# Fitting a minibinder to a tetratricopeptide repeat protein

A glycine on one helix of the target, a tetratricopeptide repeat protein, leaves a patch with no side chain, where a binder can lie close to the backbone. The starting design, a 71-residue minibinder, covers it with a valine and a phenylalanine. All structures and binding outcomes described here are computed rather than measured.

Target sequence: MIAWDDITAAIGLALSGEGERGAQRLRGLWEQTRDPDHAQRCVLAHYLADLEAELDDEVAWDERALAEYPHVRDEDLAPVGIASAAGLAPSLHLNLGDGYLRQGQTREAQAQLDAGLASADALPDDGYGAMIRQGLLRLADRVAEVTGT

Starting binder: MIYEIPLKEEILRVLREIESLKKYPVGDNEDGKYVAFATIYDDDGREFTAAVIYIIDEDGNEEIVGLRVAI

The two are predicted to dock like this:
């Protein structure tokens, strides 16, 4: 089992401006995970999506994060300071919806937007929650522009 | 998504007062670069967890050189 401290260090490396090094480290950690490591896989995939240069690879990571998400428990996230698994869903849907829209997959983007908005009540009442809500509103505007709605 | 936050003096004062942050070395630590995760507040008082980038020189002096948020 990989240590959460190794994941946190790799995220920190990426956020320090060493995106390619951080991505390589996170990919290595992903390869060390096993099937029951749902929380670790969700978090790794979420950050790897942010670091991919190719849109299709970004979307694939966002899909993997969302696929792991239903199995993530609150206690699994305590080591990384995330208070509630429910609060992650809107961000995962926002990211995947954004990716789908950039791929031209407008119906799929709309579905993720709807799911993100439906889960937004779980967002914390802080800056993270505010940023995700704003992101969902901006995604809604972008989807409406494309669909002529 | 990764956002860079401007290094405002009010934020820097708060960050300098935190003494127990766990700092992770960046890469092989060739340039004394470290990252830690800390709580910051925006102009509206909203709370964020941010990655704080430090340079620590040979004498142990710490300088904050960057501030980023991922969502």

Each trial makes one or more substitutions in the running best, which is initially the starting binder.

## Trial 1: R68Y

Q: Binder R68, on strand 4, only grazes target A14 through G17. What does tyrosine do here?

A: The modelled interface deteriorates, and R68 stays. The variant cannot be placed reliably on the target, so its contacts offer no explanation.

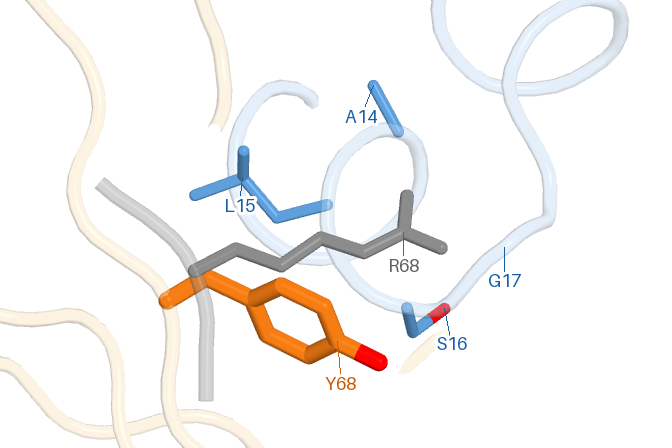
R68Y beside target A14, L15, S16 and G17, with the old side chain gray, the new one orange and target residues blue. Each close-up shows one of several predicted models, with close polar atoms joined by dashes; the text follows the consensus of the predictions, so the two can differ.

## Trial 2: R68D

Q: How does a short, negative aspartate fare in place of binder R68, beside the same target stretch?

A: It is predicted to be strongly deleterious and is dropped. No dependable pose emerges. A carboxylate may be unwelcome near the backbone carbonyls at the end of this target helix.

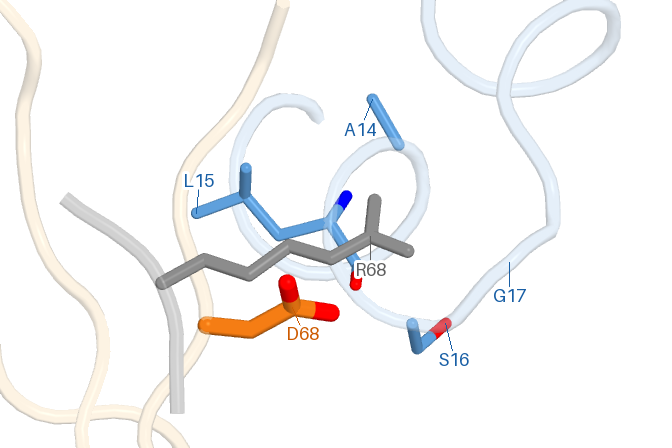
R68D beside target A14, L15, S16 and G17.

## Trial 3: V26I

Q: Binder loop residue V26 rests against target S16. What follows when isoleucine adds a carbon?

A: The substitution is predicted to be deleterious, so valine remains. I26 reaches target L13 as well as S16, and binder R68 settles against target L15. However, binder K33 loses its hydrogen bond to the target S16 backbone. The extra bulk may shift the fit unfavorably.

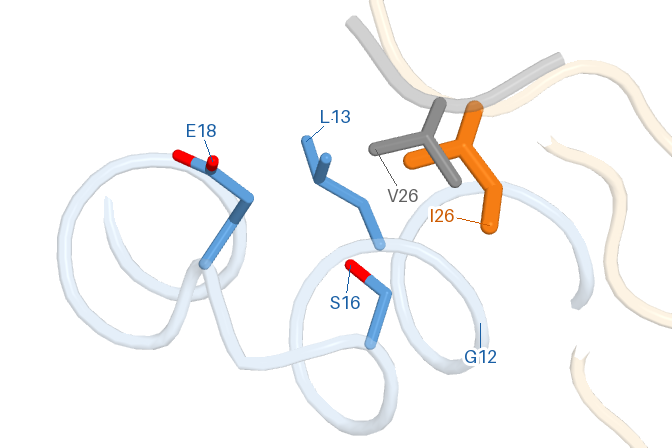
V26I with target G12, L13, S16 and E18.

## Trial 4: I53T

Q: On strand 3, binder I53 also lies against target S16. What happens with the smaller, polar threonine?

A: The modelled interface improves greatly, and I53T enters the running best. T53 still touches target S16. Binder I2 gains contact with target D50 and binder R68 with target L15, although binder K33 loses its hydrogen bond. Threonine plausibly suits the polar serine and lets neighboring residues sit closer.

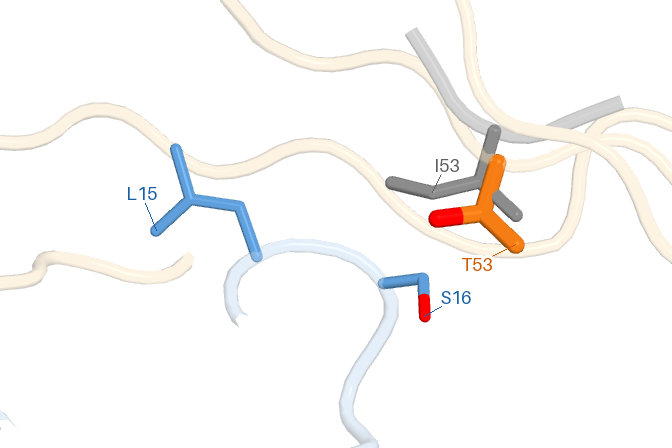
I53T with target L15 and S16.

## Trial 5: F37W

Q: Binder F37, on strand 2, covers target T8, I11 and G12. How does this glycine patch respond to tryptophan?

A: The modelled interface deteriorates sharply, and F37 is retained. W37 trades target T8 for L15, while binder Y24 loses its hydrogen bond to target D5 and its packing against D5 and T8. The larger ring probably displaces the neighboring binder loop.

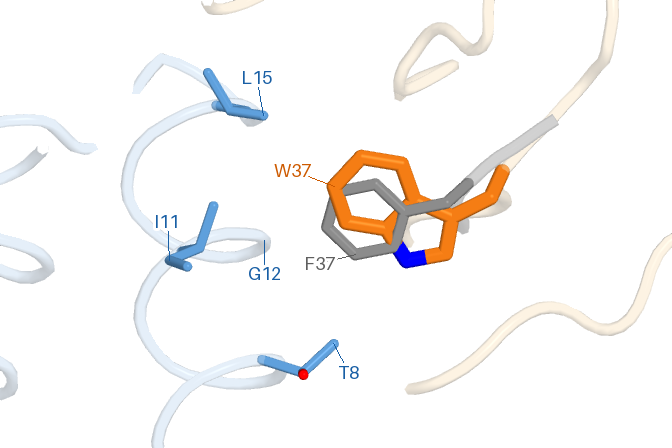
F37W with target T8, I11, G12 and L15.

## Trial 6: R46Y

Q: Binder R46, on strand 3, lies along target D126, G127 and A130. What if it becomes tyrosine?

A: R46Y is predicted to be deleterious and is set aside. Tyrosine touches the same residues, so the contacts leave this unexplained. Losing a positive charge beside an acidic target loop may matter.

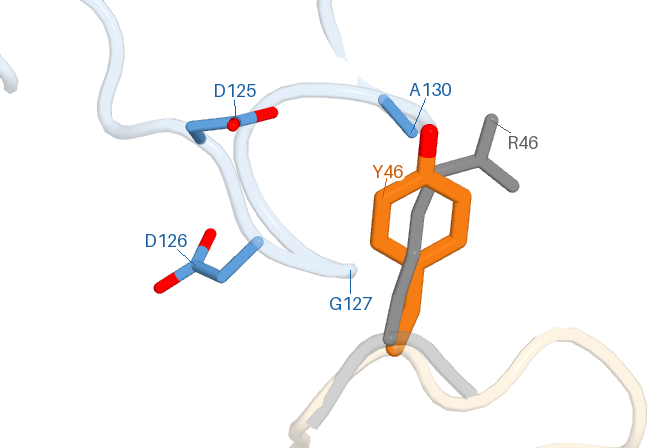
R46Y with target D125, D126, G127 and A130.

## Trial 7: A70Y

Q: Binder A70, on strand 4, meets target L15 and Y47. What does a tyrosine in its place do?

A: The modelled interface deteriorates severely, leaving the running best unchanged. With no trustworthy pose, one can only suspect that the broad, rigid ring does not fit here.

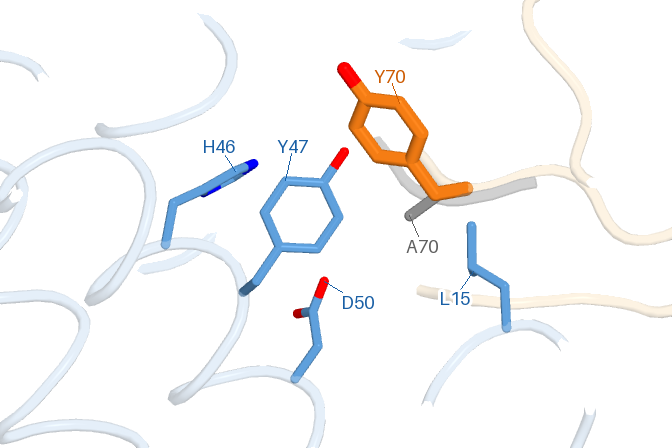
A70Y with target L15, H46, Y47 and D50.

## Trial 8: R68Y

Q: With T53 in the binder, R68 rests on target L15 and hydrogen-bonds to its backbone. How does tyrosine fare in this setting?

A: It is predicted to be strongly deleterious, and arginine stays. The pose is again uncertain. The penalty exceeds that in trial 1, perhaps because arginine now has more interactions to lose.

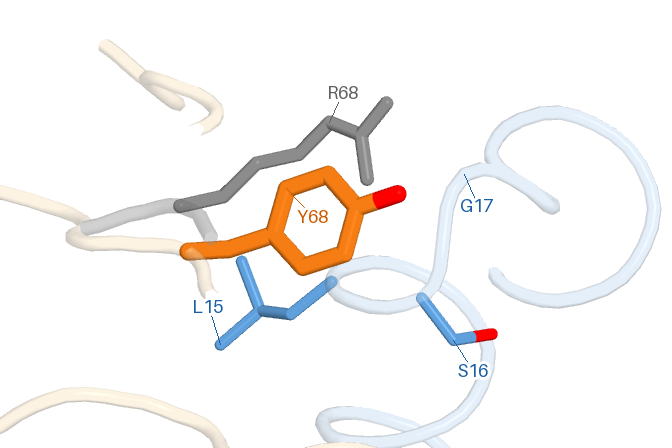
R68Y with target L15, S16 and G17.

## Trial 9: P25F

Q: Binder loop residue P25 makes no lasting contact with the target. What is the effect of phenylalanine?

A: The modelled interface deteriorates greatly, so proline is kept. F25 finds no steady partner either, and binder Y24 lets go of target D5. Binder D31 gains a salt bridge to target R21 but nears the like-charged E18, while the backbone of binder I71 hydrogen-bonds to target N95. Proline may hold the loop in the shape that positions Y24.

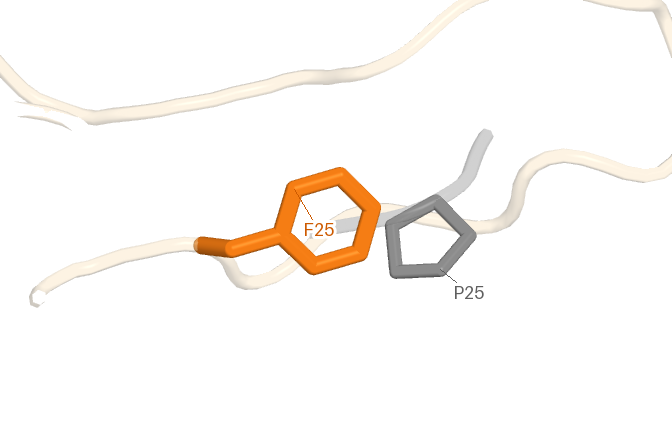
P25F, with the old binder laid onto the new pose and no target residue close enough to draw.

## Trial 10: R46K

Q: Binder R46 contacts target D126, G127 and A130. What happens with lysine, which carries the same charge?

A: The exchange is predicted to be highly deleterious and is discarded. K46 forms a salt bridge with target D125 but leaves G127 and A130. Binder M1 and V69 gain packing, yet binder Y24 loses target D5 and binder D31 approaches target E18. Charge alone seems insufficient: together with R46Y, this suggests that arginine's shape and charge both count.

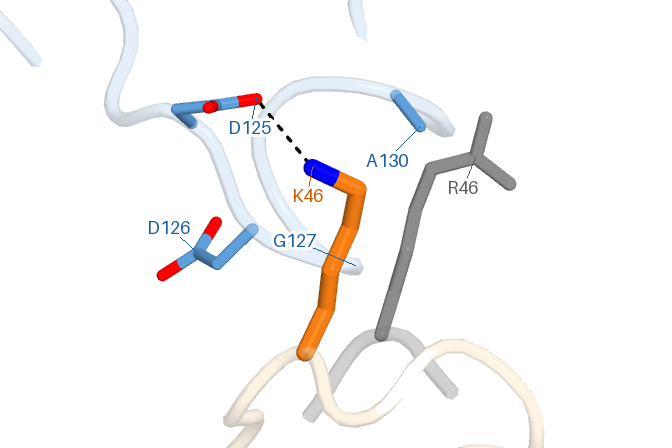
R46K with target D125, D126, G127 and A130.

## Trial 11: K33L

Q: Binder K33, on strand 2, now only brushes target S16. What does leucine do there?

A: The modelled interface deteriorates markedly, and lysine remains. L33 has no persistent target contact, binder Y24 loses packing against target D5, and binder A70 leaves target Y47. These distant effects have no clear cause, though lysine may better suit the nearby acidic target E18.

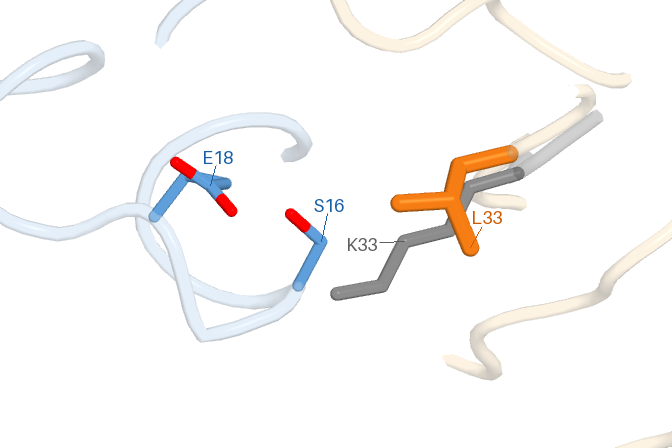
K33L with target S16 and E18.

## Trial 12: K22H+R46M+T49I+I71H

Q: Binder loop residue K22 forms a salt bridge with target D5. On strand 3, binder R46 touches target D126, G127 and A130, while binder T49 has no steady partner. The binder's terminal I71 contacts target Y128, M131 and I132, and its backbone hydrogen-bonds to target H46. What happens when all four change?

A: The combination is predicted to be strongly deleterious, and none of it is kept. The binder adopts a different pose, with H22 and M46 disengaged. Binder I49 meets target A130 and M131, and the backbone of binder H71 bonds to target R138. Losing the salt bridge may contribute, but no single substitution can be blamed.

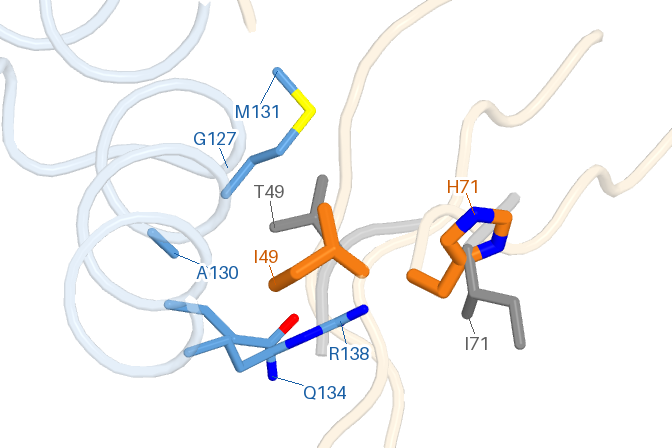
T49I+I71H with target G127, A130, M131, Q134 and R138, the old binder laid onto the new pose.

## Trial 13: I71V

Q: Binder I71 sits against target Y128, M131 and I132. What does shortening it to valine do?

A: I71V is predicted to be about neutral, and the running best keeps isoleucine. Valine preserves the packing and the backbone hydrogen bond to target H46, so the extra carbon appears dispensable.

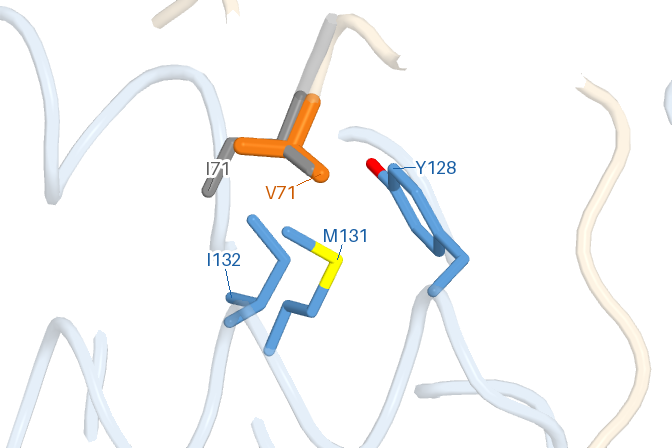
I71V with target Y128, M131 and I132.

## Trial 14: F37Y+T53I+A70L+I71L

Q: Binder F37 covers the target's G12 patch, T53 touches target S16, A70 meets target L15 and Y47, and I71 lies on the target's M131 patch. How do these substitutions fare together?

A: The modelled interface deteriorates steeply, and the set is dropped. No reliable pose is available. Reversing I53T is a plausible contributor, but this trial cannot separate the effects.

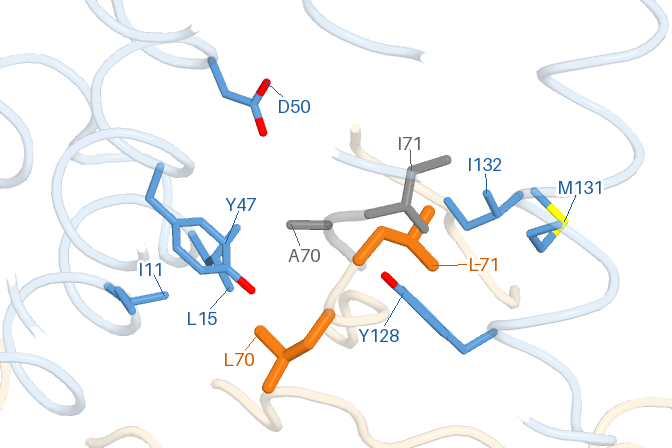
A70L+I71L with target L15, Y47, D50, Y128, M131 and I132.

## Trial 15: A70K

Q: Binder A70 touches target L15 and Y47. What follows if it becomes a long, positive lysine?

A: The substitution is predicted to be beneficial and joins the running best. K70 forms a salt bridge with target D50, lies along target H46 and Y47, and hydrogen-bonds to the H46 backbone. Binder M1 gains target L94 and N95, and binder K33 regains its bond to target S16, while binder Y3, R46 and I71 lose some packing. Unlike tyrosine, flexible lysine can probably thread through this space to pair with the acid.

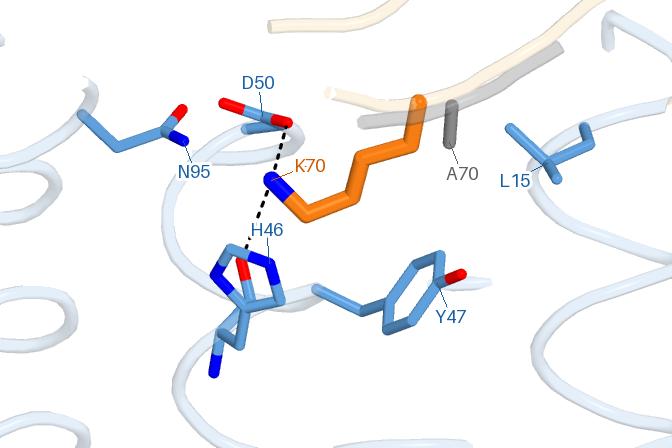
A70K with target L15, H46, Y47, D50 and N95.

## Trial 16: E19T+D28K+Y41E+L67I

Q: Binder E19 and D28 in loops, Y41 on strand 2 and L67 on strand 4 all lack steady target contacts. What comes of changing them together?

A: The modelled interface improves, and all four are carried forward. Only K28 reaches the target, grazing R21. The backbone of binder V26 gains a hydrogen bond to target R21, while binder K33 and V35 lose interactions with target S16. Reduced negative charge may suit this acidic target, but no substitution can be credited alone.

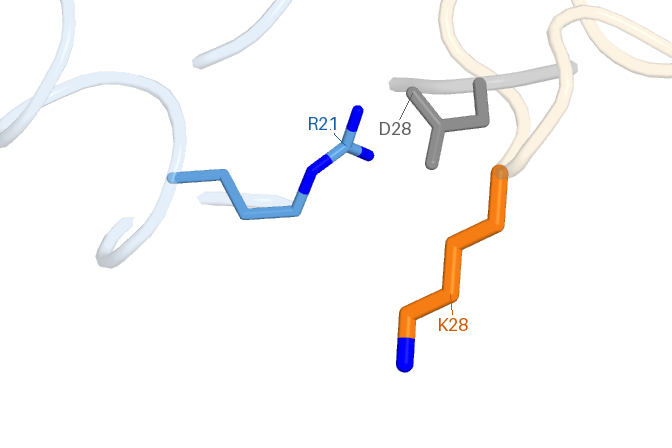
D28K beside target R21.

## What this target wants from a binder

The overall best design carries E19T+D28K+Y41E+I53T+L67I+A70K. Its interface is confidently predicted and greatly improved over the start.

Final binder: MIYEIPLKEEILRVLREITSLKKYPVGKNEDGKYVAFATIEDDDGREFTAAVTYIIDEDGNEEIVGIRVKI

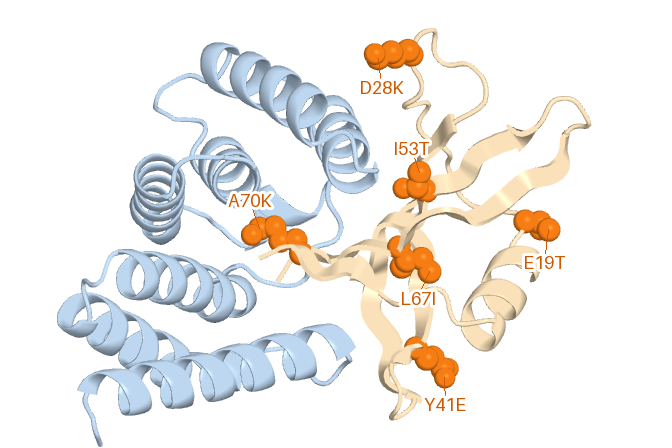
The final complex, with the target pale blue, the binder pale orange and side chains that differ from the start as orange spheres.

Along the target helix bearing G12, the predictions favor a close fit: phenylalanine at binder position 37, valine at 26, and a small, polar threonine at 53 against target S16. Binder K22 and Y24 engage target D5, apparently supported by binder P25. Binder F48, V69 and I71 cover target M131, with isoleucine or valine serving at 71.

Around this packing, the predictions favor specific positive side chains on the binder: arginine at 68 for the target L15 backbone, arginine at 46 beside target D126, lysine at 33 for target E18, and lysine at 70 for target D50. They disfavor tyrosine at binder positions 46, 68 and 70, tryptophan at 37, an acid at 68, and changes that pull binder Y24 away from target D5.